# Minibinder variants against SUMO2

The target was small ubiquitin-related modifier 2 (SUMO2).

Target sequence: MADEKPKEGVKTENNDHINLKVAGQDGSVVQFKIKRHTPLSKLMKAYCERQGLTMRQIRFRFDGQPINETDTPAQLEMEDEDTIDVFQQQTGGHRI

Starting binder: PSEAEMRAEVKQYVRQFKEYVREAREKGGLDGLMDMIINILLMFSDMSPEMQVMFFEELRRQQ

The two are predicted to dock like this:
């Protein structure tokens, strides 16, 4: 108890950090805390490593829009506790 | 960025690291540890090698 001062970031936005949730179709949720200017590709790669997936197997969307490698939470106007959705990459047609 | 600005940013990273550890202890289980590890790695990817060294120096100083 005397070692630490918990309760950080309760009301101070901690240098533009926000909490984001990444929700899979299986109902799983992984939480991340990142700077608003960090490229979301870093979050997406971290998610893939945590889940044992590759970037080619899935797609990430926010507000129904695909997330590009260079997008940041600030550019997409994400707010604290927003959710990013993950979908399986659709692998179309054989032979084509 | 000044030396003072860099030192302030590093102190913020140390605070964030301690928060991750605290959150993992509260959540418990393997999921808490996995979330902690992934978020710490993500945090370090935001730091230059020089800042990473400063981070460990600052973390040690606060012990």

All structures and binding effects here were predicted by a model, and experiments might show otherwise.

## Step 1: I38R

Ile38, on the binder's second helix, lay against target Phe32, Ala46 and Arg50. I38R was predicted to weaken binding, so the starting design remained the incumbent. The variant could not be placed reliably on the target. A long, positive side chain probably suited neither the nonpolar patch nor the neighbouring Arg50.

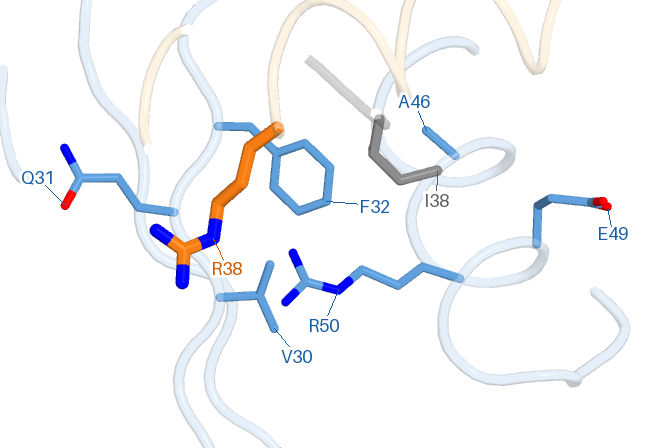
I38R near target Val30, Gln31, Phe32, Ala46, Glu49 and Arg50, with the old side chain gray, the new one orange and target residues blue. Throughout, dashed lines are the polar contacts of just the one model drawn; the text follows the consensus of the predictions, so the two can differ.

## Step 2: F17Y

Phe17, on the binder's first helix, had no lasting contact with the target. The modelled complex bearing F17Y was likely about as tight as the incumbent's, and the change was dropped. Tyrosine also stayed off the target, so its added hydroxyl presumably had little to offer.

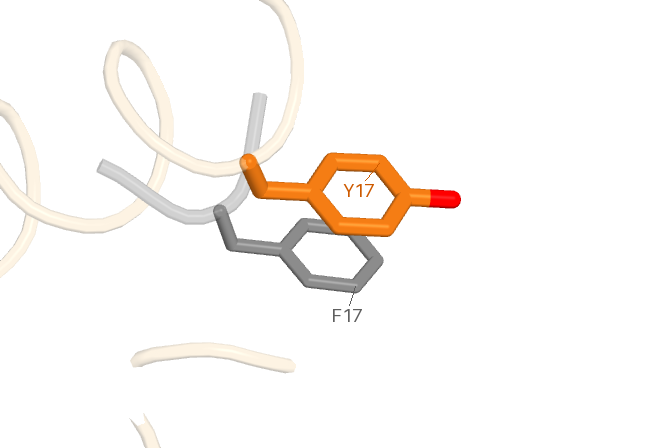
F17Y, with no target residue near enough to draw.

## Step 3: R15V + N39E

Binder Arg15, on helix 1, had no regular partner, while Asn39, on helix 2, hydrogen-bonded to the target backbone at Gln31 and Lys33 and rested on Phe32. The call for R15V + N39E was that predicted binding went down, and neither change was kept. No dependable bound structure emerged. Glutamate cannot donate hydrogen bonds as an amide does, making N39E the likelier cause, though the changes were not separated.

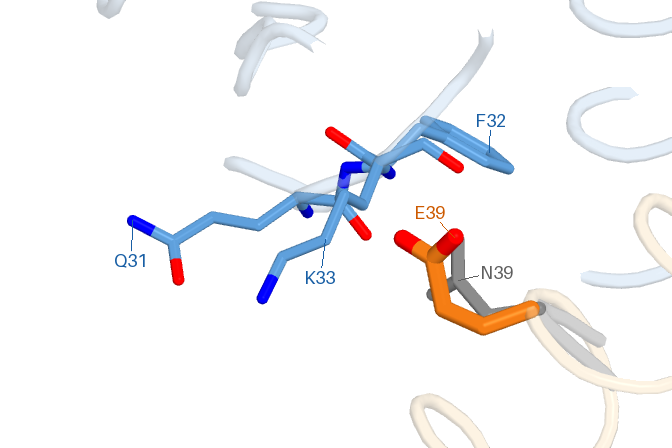
N39E overlaid on the earlier design's pose, with target Gln31, Phe32 and Lys33.

## Step 4: K18R

Lys18, on binder helix 1, did not consistently reach the target. K18R was expected to leave the complex roughly unchanged, and the incumbent stood. Arginine found no stable partner either, and keeping the same charge outside the interface probably altered little.

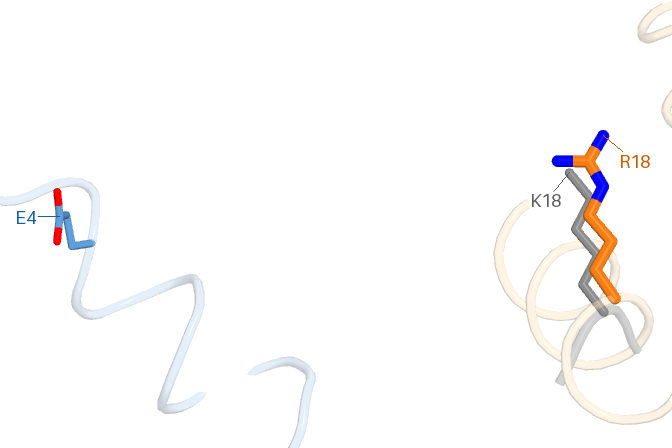
K18R, shown with target Glu4.

## Step 5: N39L

This step replaced only binder Asn39, whose amide bonded to the target backbone on either side of Phe32. N39L weakened predicted binding and was set aside. The binder's placement became uncertain. Leucine is close to asparagine in size, but its forked, nonpolar end may have fitted poorly against the polar edge of the target strand.

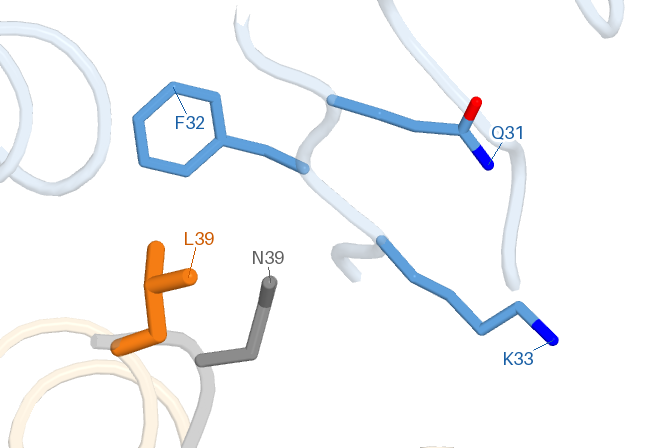
N39L beside target Gln31, Phe32 and Lys33.

## Step 6: Q16V + D46E

Binder Gln16, on helix 1, hydrogen-bonded to target His17, and Asp46, on helix 2, formed a salt bridge with target Lys42. The modelled complex bearing Q16V + D46E was likely far tighter, and this variant became the incumbent.

Val16 only grazed His17. Glu46 traded the salt bridge for hydrogen bonds to target His17, Thr38 and the Lys35 backbone, while lying against Lys35 and Thr38. Its extra methylene plausibly brought the carboxylate within reach of this polar site, although this step alone could not divide the credit.

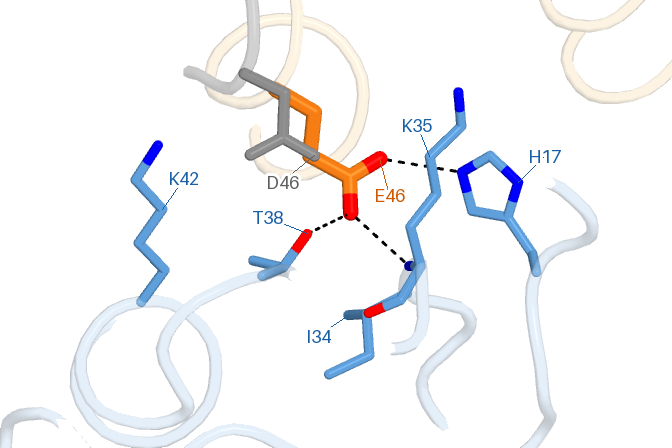
D46E among target His17, Ile34, Lys35, Thr38 and Lys42.

## Step 7: E46D

Binder Glu46, bonded to target His17, Thr38 and the Lys35 backbone, reverted to aspartate while Val16 stayed. For E46D, computed binding was down, so Glu46 was retained.

Asp46 paired with target Lys42 again. Binder Val16, Glu19 and Tyr20 gained contacts with target His17 or Lys33, but binder Leu42 left target Ile34, and Ser45 lost its backbone hydrogen bond to target Lys42. This comparison isolated position 46 and supported the idea that glutamate's reach mattered.

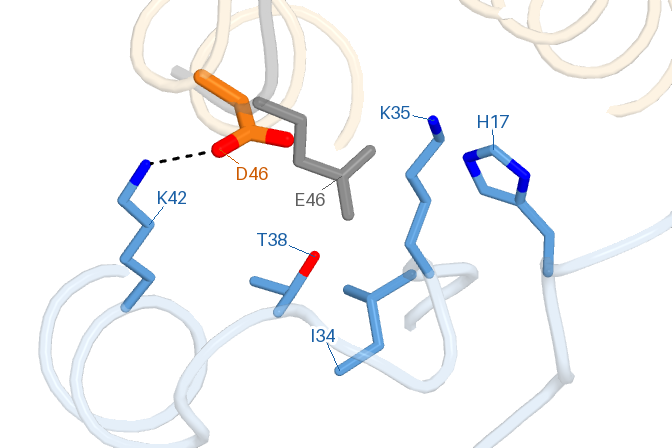
E46D with target His17, Ile34, Lys35, Thr38 and Lys42.

## Step 8: L41K

Leu41, on binder helix 2, had no persistent target contact. L41K was expected to strengthen the complex and was carried forward. Lys41 formed a salt bridge with Glu49 on the target's helix, and binder Glu9 settled against target Lys35. The gain may have come from giving an idle position a charge complementary to a nearby acid.

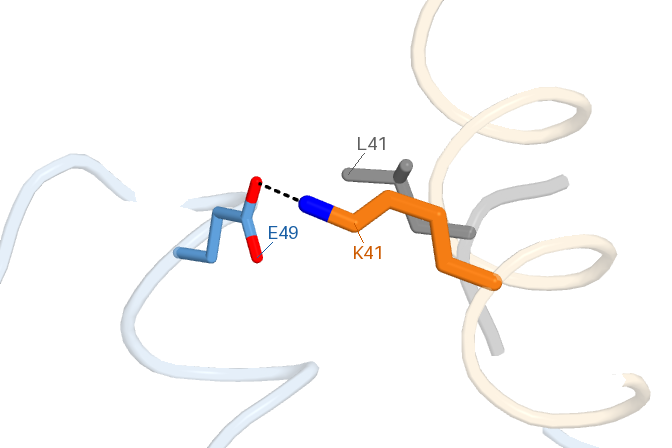
L41K and target Glu49.

## Step 9: S45D

Ser45, on binder helix 2, leaned on target Lys42 and hydrogen-bonded to it through its own backbone. S45D was predicted to weaken binding greatly, and the incumbent held.

Asp45 did make a salt bridge with Lys42, and binder Asp31 gained a backbone hydrogen bond to target Arg50. However, binder Leu42 shifted from target Ile34 and Leu43 to Ala46, and Glu46 lost its bond to the target's Lys35 backbone. The new charge pair seemed to come at the cost of more useful contacts nearby.

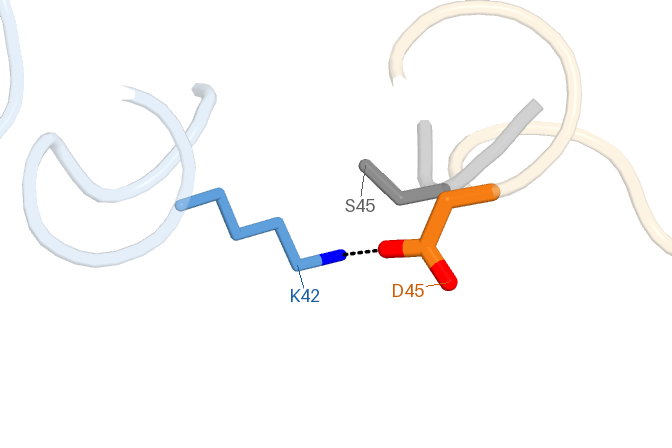
S45D next to target Lys42.

## Step 10: Q12N + N39M

Binder Gln12, on helix 1, hydrogen-bonded to the backbone of target Asn14. In this incumbent, Asn39 bonded to the target's Gln31 backbone and touched Phe32. With Q12N + N39M, the modelled complex was likely about as tight as before, and the pair was not adopted.

Asn12 merely brushed target Asn15 and His17, as Met39 did Gln31 and Phe32. The contacts did not explain why losing the hydrogen bonds cost so little. Flexible, unbranched methionine may have been easier to accommodate than leucine.

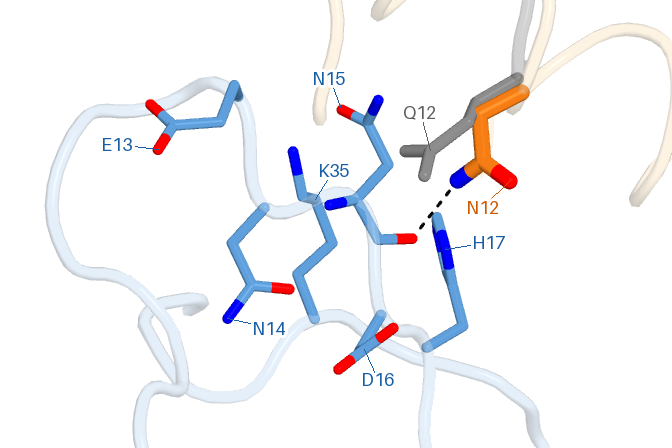
Q12N with target Glu13, Asn14, Asn15, Asp16, His17 and Lys35.

## Step 11: Q12G

This change removed the side chain of binder Gln12, which reached the backbone of target Asn14. The call for Q12G was that predicted binding stayed about flat, and Gln12 remained. Gly12 made only glancing contact with target Glu13 and Asn14, suggesting that the original hydrogen bond was worth little.

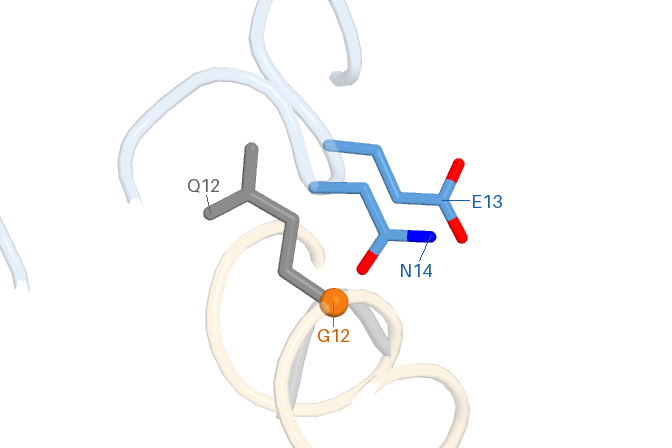
Q12G near target Glu13 and Asn14, with the old binder overlaid on the new pose.

## Step 12: I38R

Binder Ile38 now sat against target Ala46, Glu49 and Arg50. In this background, I38R was expected to weaken the complex severely, and it was rejected. Again no bound arrangement could be trusted. Even with Glu49 nearby as a possible partner, arginine was probably too bulky or too close to the positive Arg50.

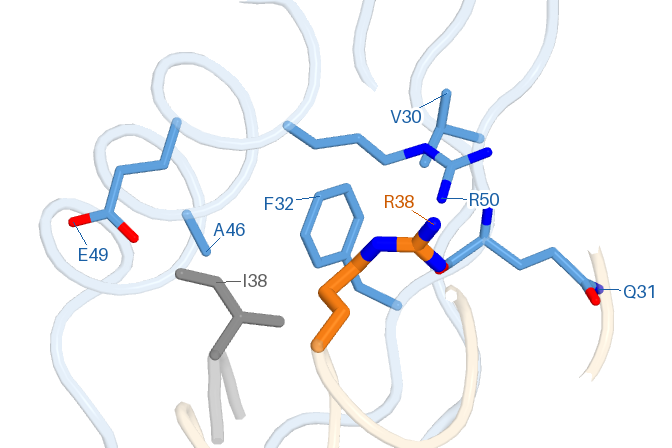
I38R with target Val30, Gln31, Phe32, Ala46, Glu49 and Arg50.

## Step 13: E9H

Glu9, on binder helix 1, lay along target Lys35 and formed a salt bridge with it. E9H sharply weakened predicted binding, so glutamate stayed. His9 scarcely reached Lys35. Histidine is mostly uncharged at neutral pH, and the loss of the charge pair was the likely cause.

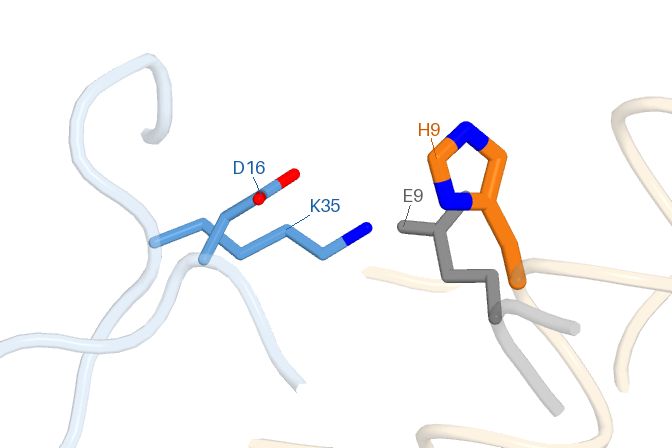
E9H beside target Asp16 and Lys35.

## Step 14: Q12I + E46N

Binder Gln12 bonded to the target's Asn14 backbone. Glu46 bonded to target His17, Thr38 and the Lys35 backbone, and also touched Ile34. The modelled complex bearing Q12I + E46N was likely far looser than the incumbent's, and both changes were discarded.

The variant had no well-defined position on the target. Since position 12 had tolerated other residues, suspicion fell on the shorter, neutral Asn46, though a cost from Ile12 could not be excluded.

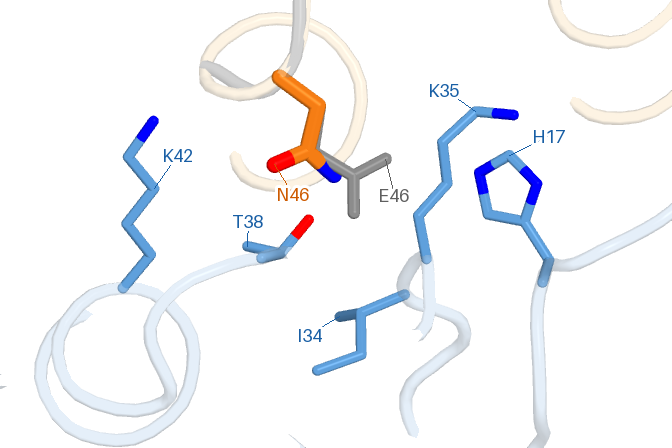
E46N overlaid on the earlier design's pose, with target His17, Ile34, Lys35, Thr38 and Lys42.

## Step 15: I38A

Binder Ile38, in contact with target Ala46, Glu49 and Arg50, was changed to alanine. For I38A, computed binding was up, giving a new incumbent. Ala38 nestled against target Phe32 and Arg50, while binder Glu9 lost its close packing with target Lys35. A small, helix-favoring residue may have let helix 2 sit more comfortably, consistent with arginine's poor showing here.

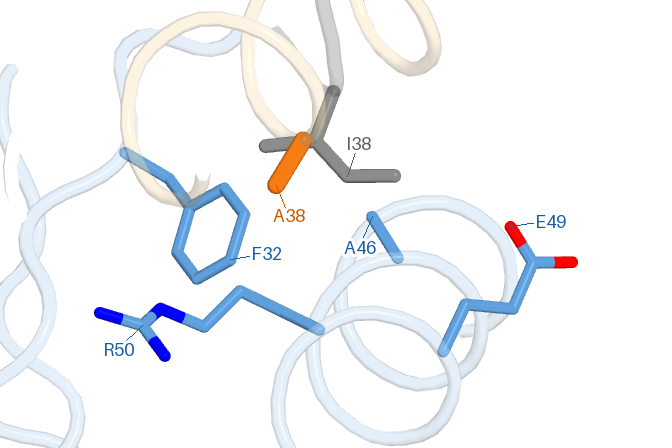
I38A among target Phe32, Ala46, Glu49 and Arg50.

## Step 16: N39I

Binder Asn39 once more bonded to the target backbone at both Gln31 and Lys33, alongside Phe32. N39I was expected to weaken the complex substantially and was not kept.

Ile39 still met Phe32 but made no hydrogen bonds. Binder Tyr20 gained a bond to the target's Lys33 backbone, and Ser45 lost its packing against target Lys42. As with leucine, a branched hydrocarbon probably crowded backbone groups that it could not satisfy.

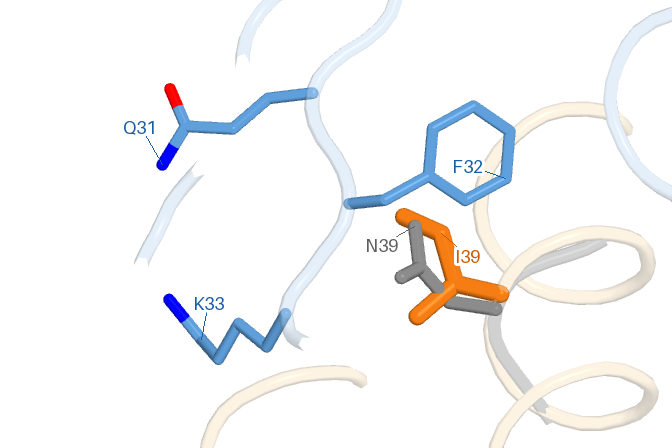
N39I against target Gln31, Phe32 and Lys33.

## Step 17: Y20I

Tyr20, on binder helix 1, rested on target Lys33. Y20I was predicted to strengthen binding and was adopted.

Ile20 kept that contact and binder Val16 joined it, so compact aliphatic groups may have fitted the lysine's hydrocarbon stem better. The contacts explained the gain only partly, however. Binder Lys27 came near the like-charged target Arg50, the Lys41 salt bridge to target Glu49 disappeared, and binder Leu42 and Ser45 lost packing with target Ile34 and Lys42, respectively.

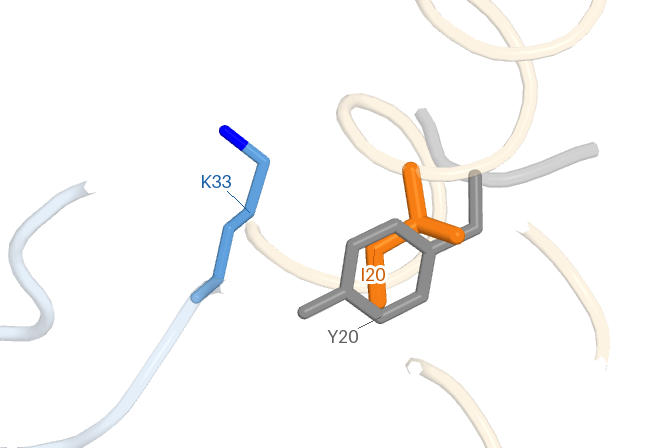
Y20I alongside target Lys33.

## Final design and target preferences

The best design carried Q16V + Y20I + I38A + L41K + D46E. Its predicted binding was far better than the starting binder's, and its interface was modelled with confidence.

Final binder: PSEAEMRAEVKQYVRVFKEIVREAREKGGLDGLMDMIANIKLMFSEMSPEMQVMFFEELRRQQ

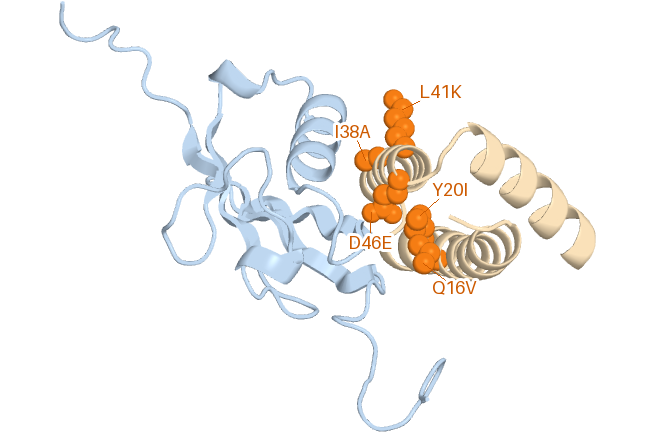
The whole final complex, with the target pale blue, the binder pale orange and side chains that differ from the start as orange spheres.

On binder helix 2, the predictions favored a small nonpolar residue at 38 against target Phe32 and Arg50, asparagine at 39 to bond with the strand backbone, and glutamate at 46 to reach target His17, Lys35 and Thr38. Lysine was preferred to leucine at 41, although its salt bridge did not persist. Binder Leu42 covered target Phe32, Lys42 and Leu43, and binder Asp31, Met34 and Asp35 surrounded target Arg50, but these positions were never varied.

On helix 1, the predictions favored an acid at 9 for target Lys35, and isoleucine at 20 against target Lys33, which binder Val16, Glu19 and Glu23 also engaged. Binder positions 12, 17 and 18 appeared more permissive.

They disfavored arginine at binder position 38, branched hydrophobic residues at 39, a shorter side chain at 46, histidine at 9 and aspartate at 45, even though that aspartate added a salt bridge.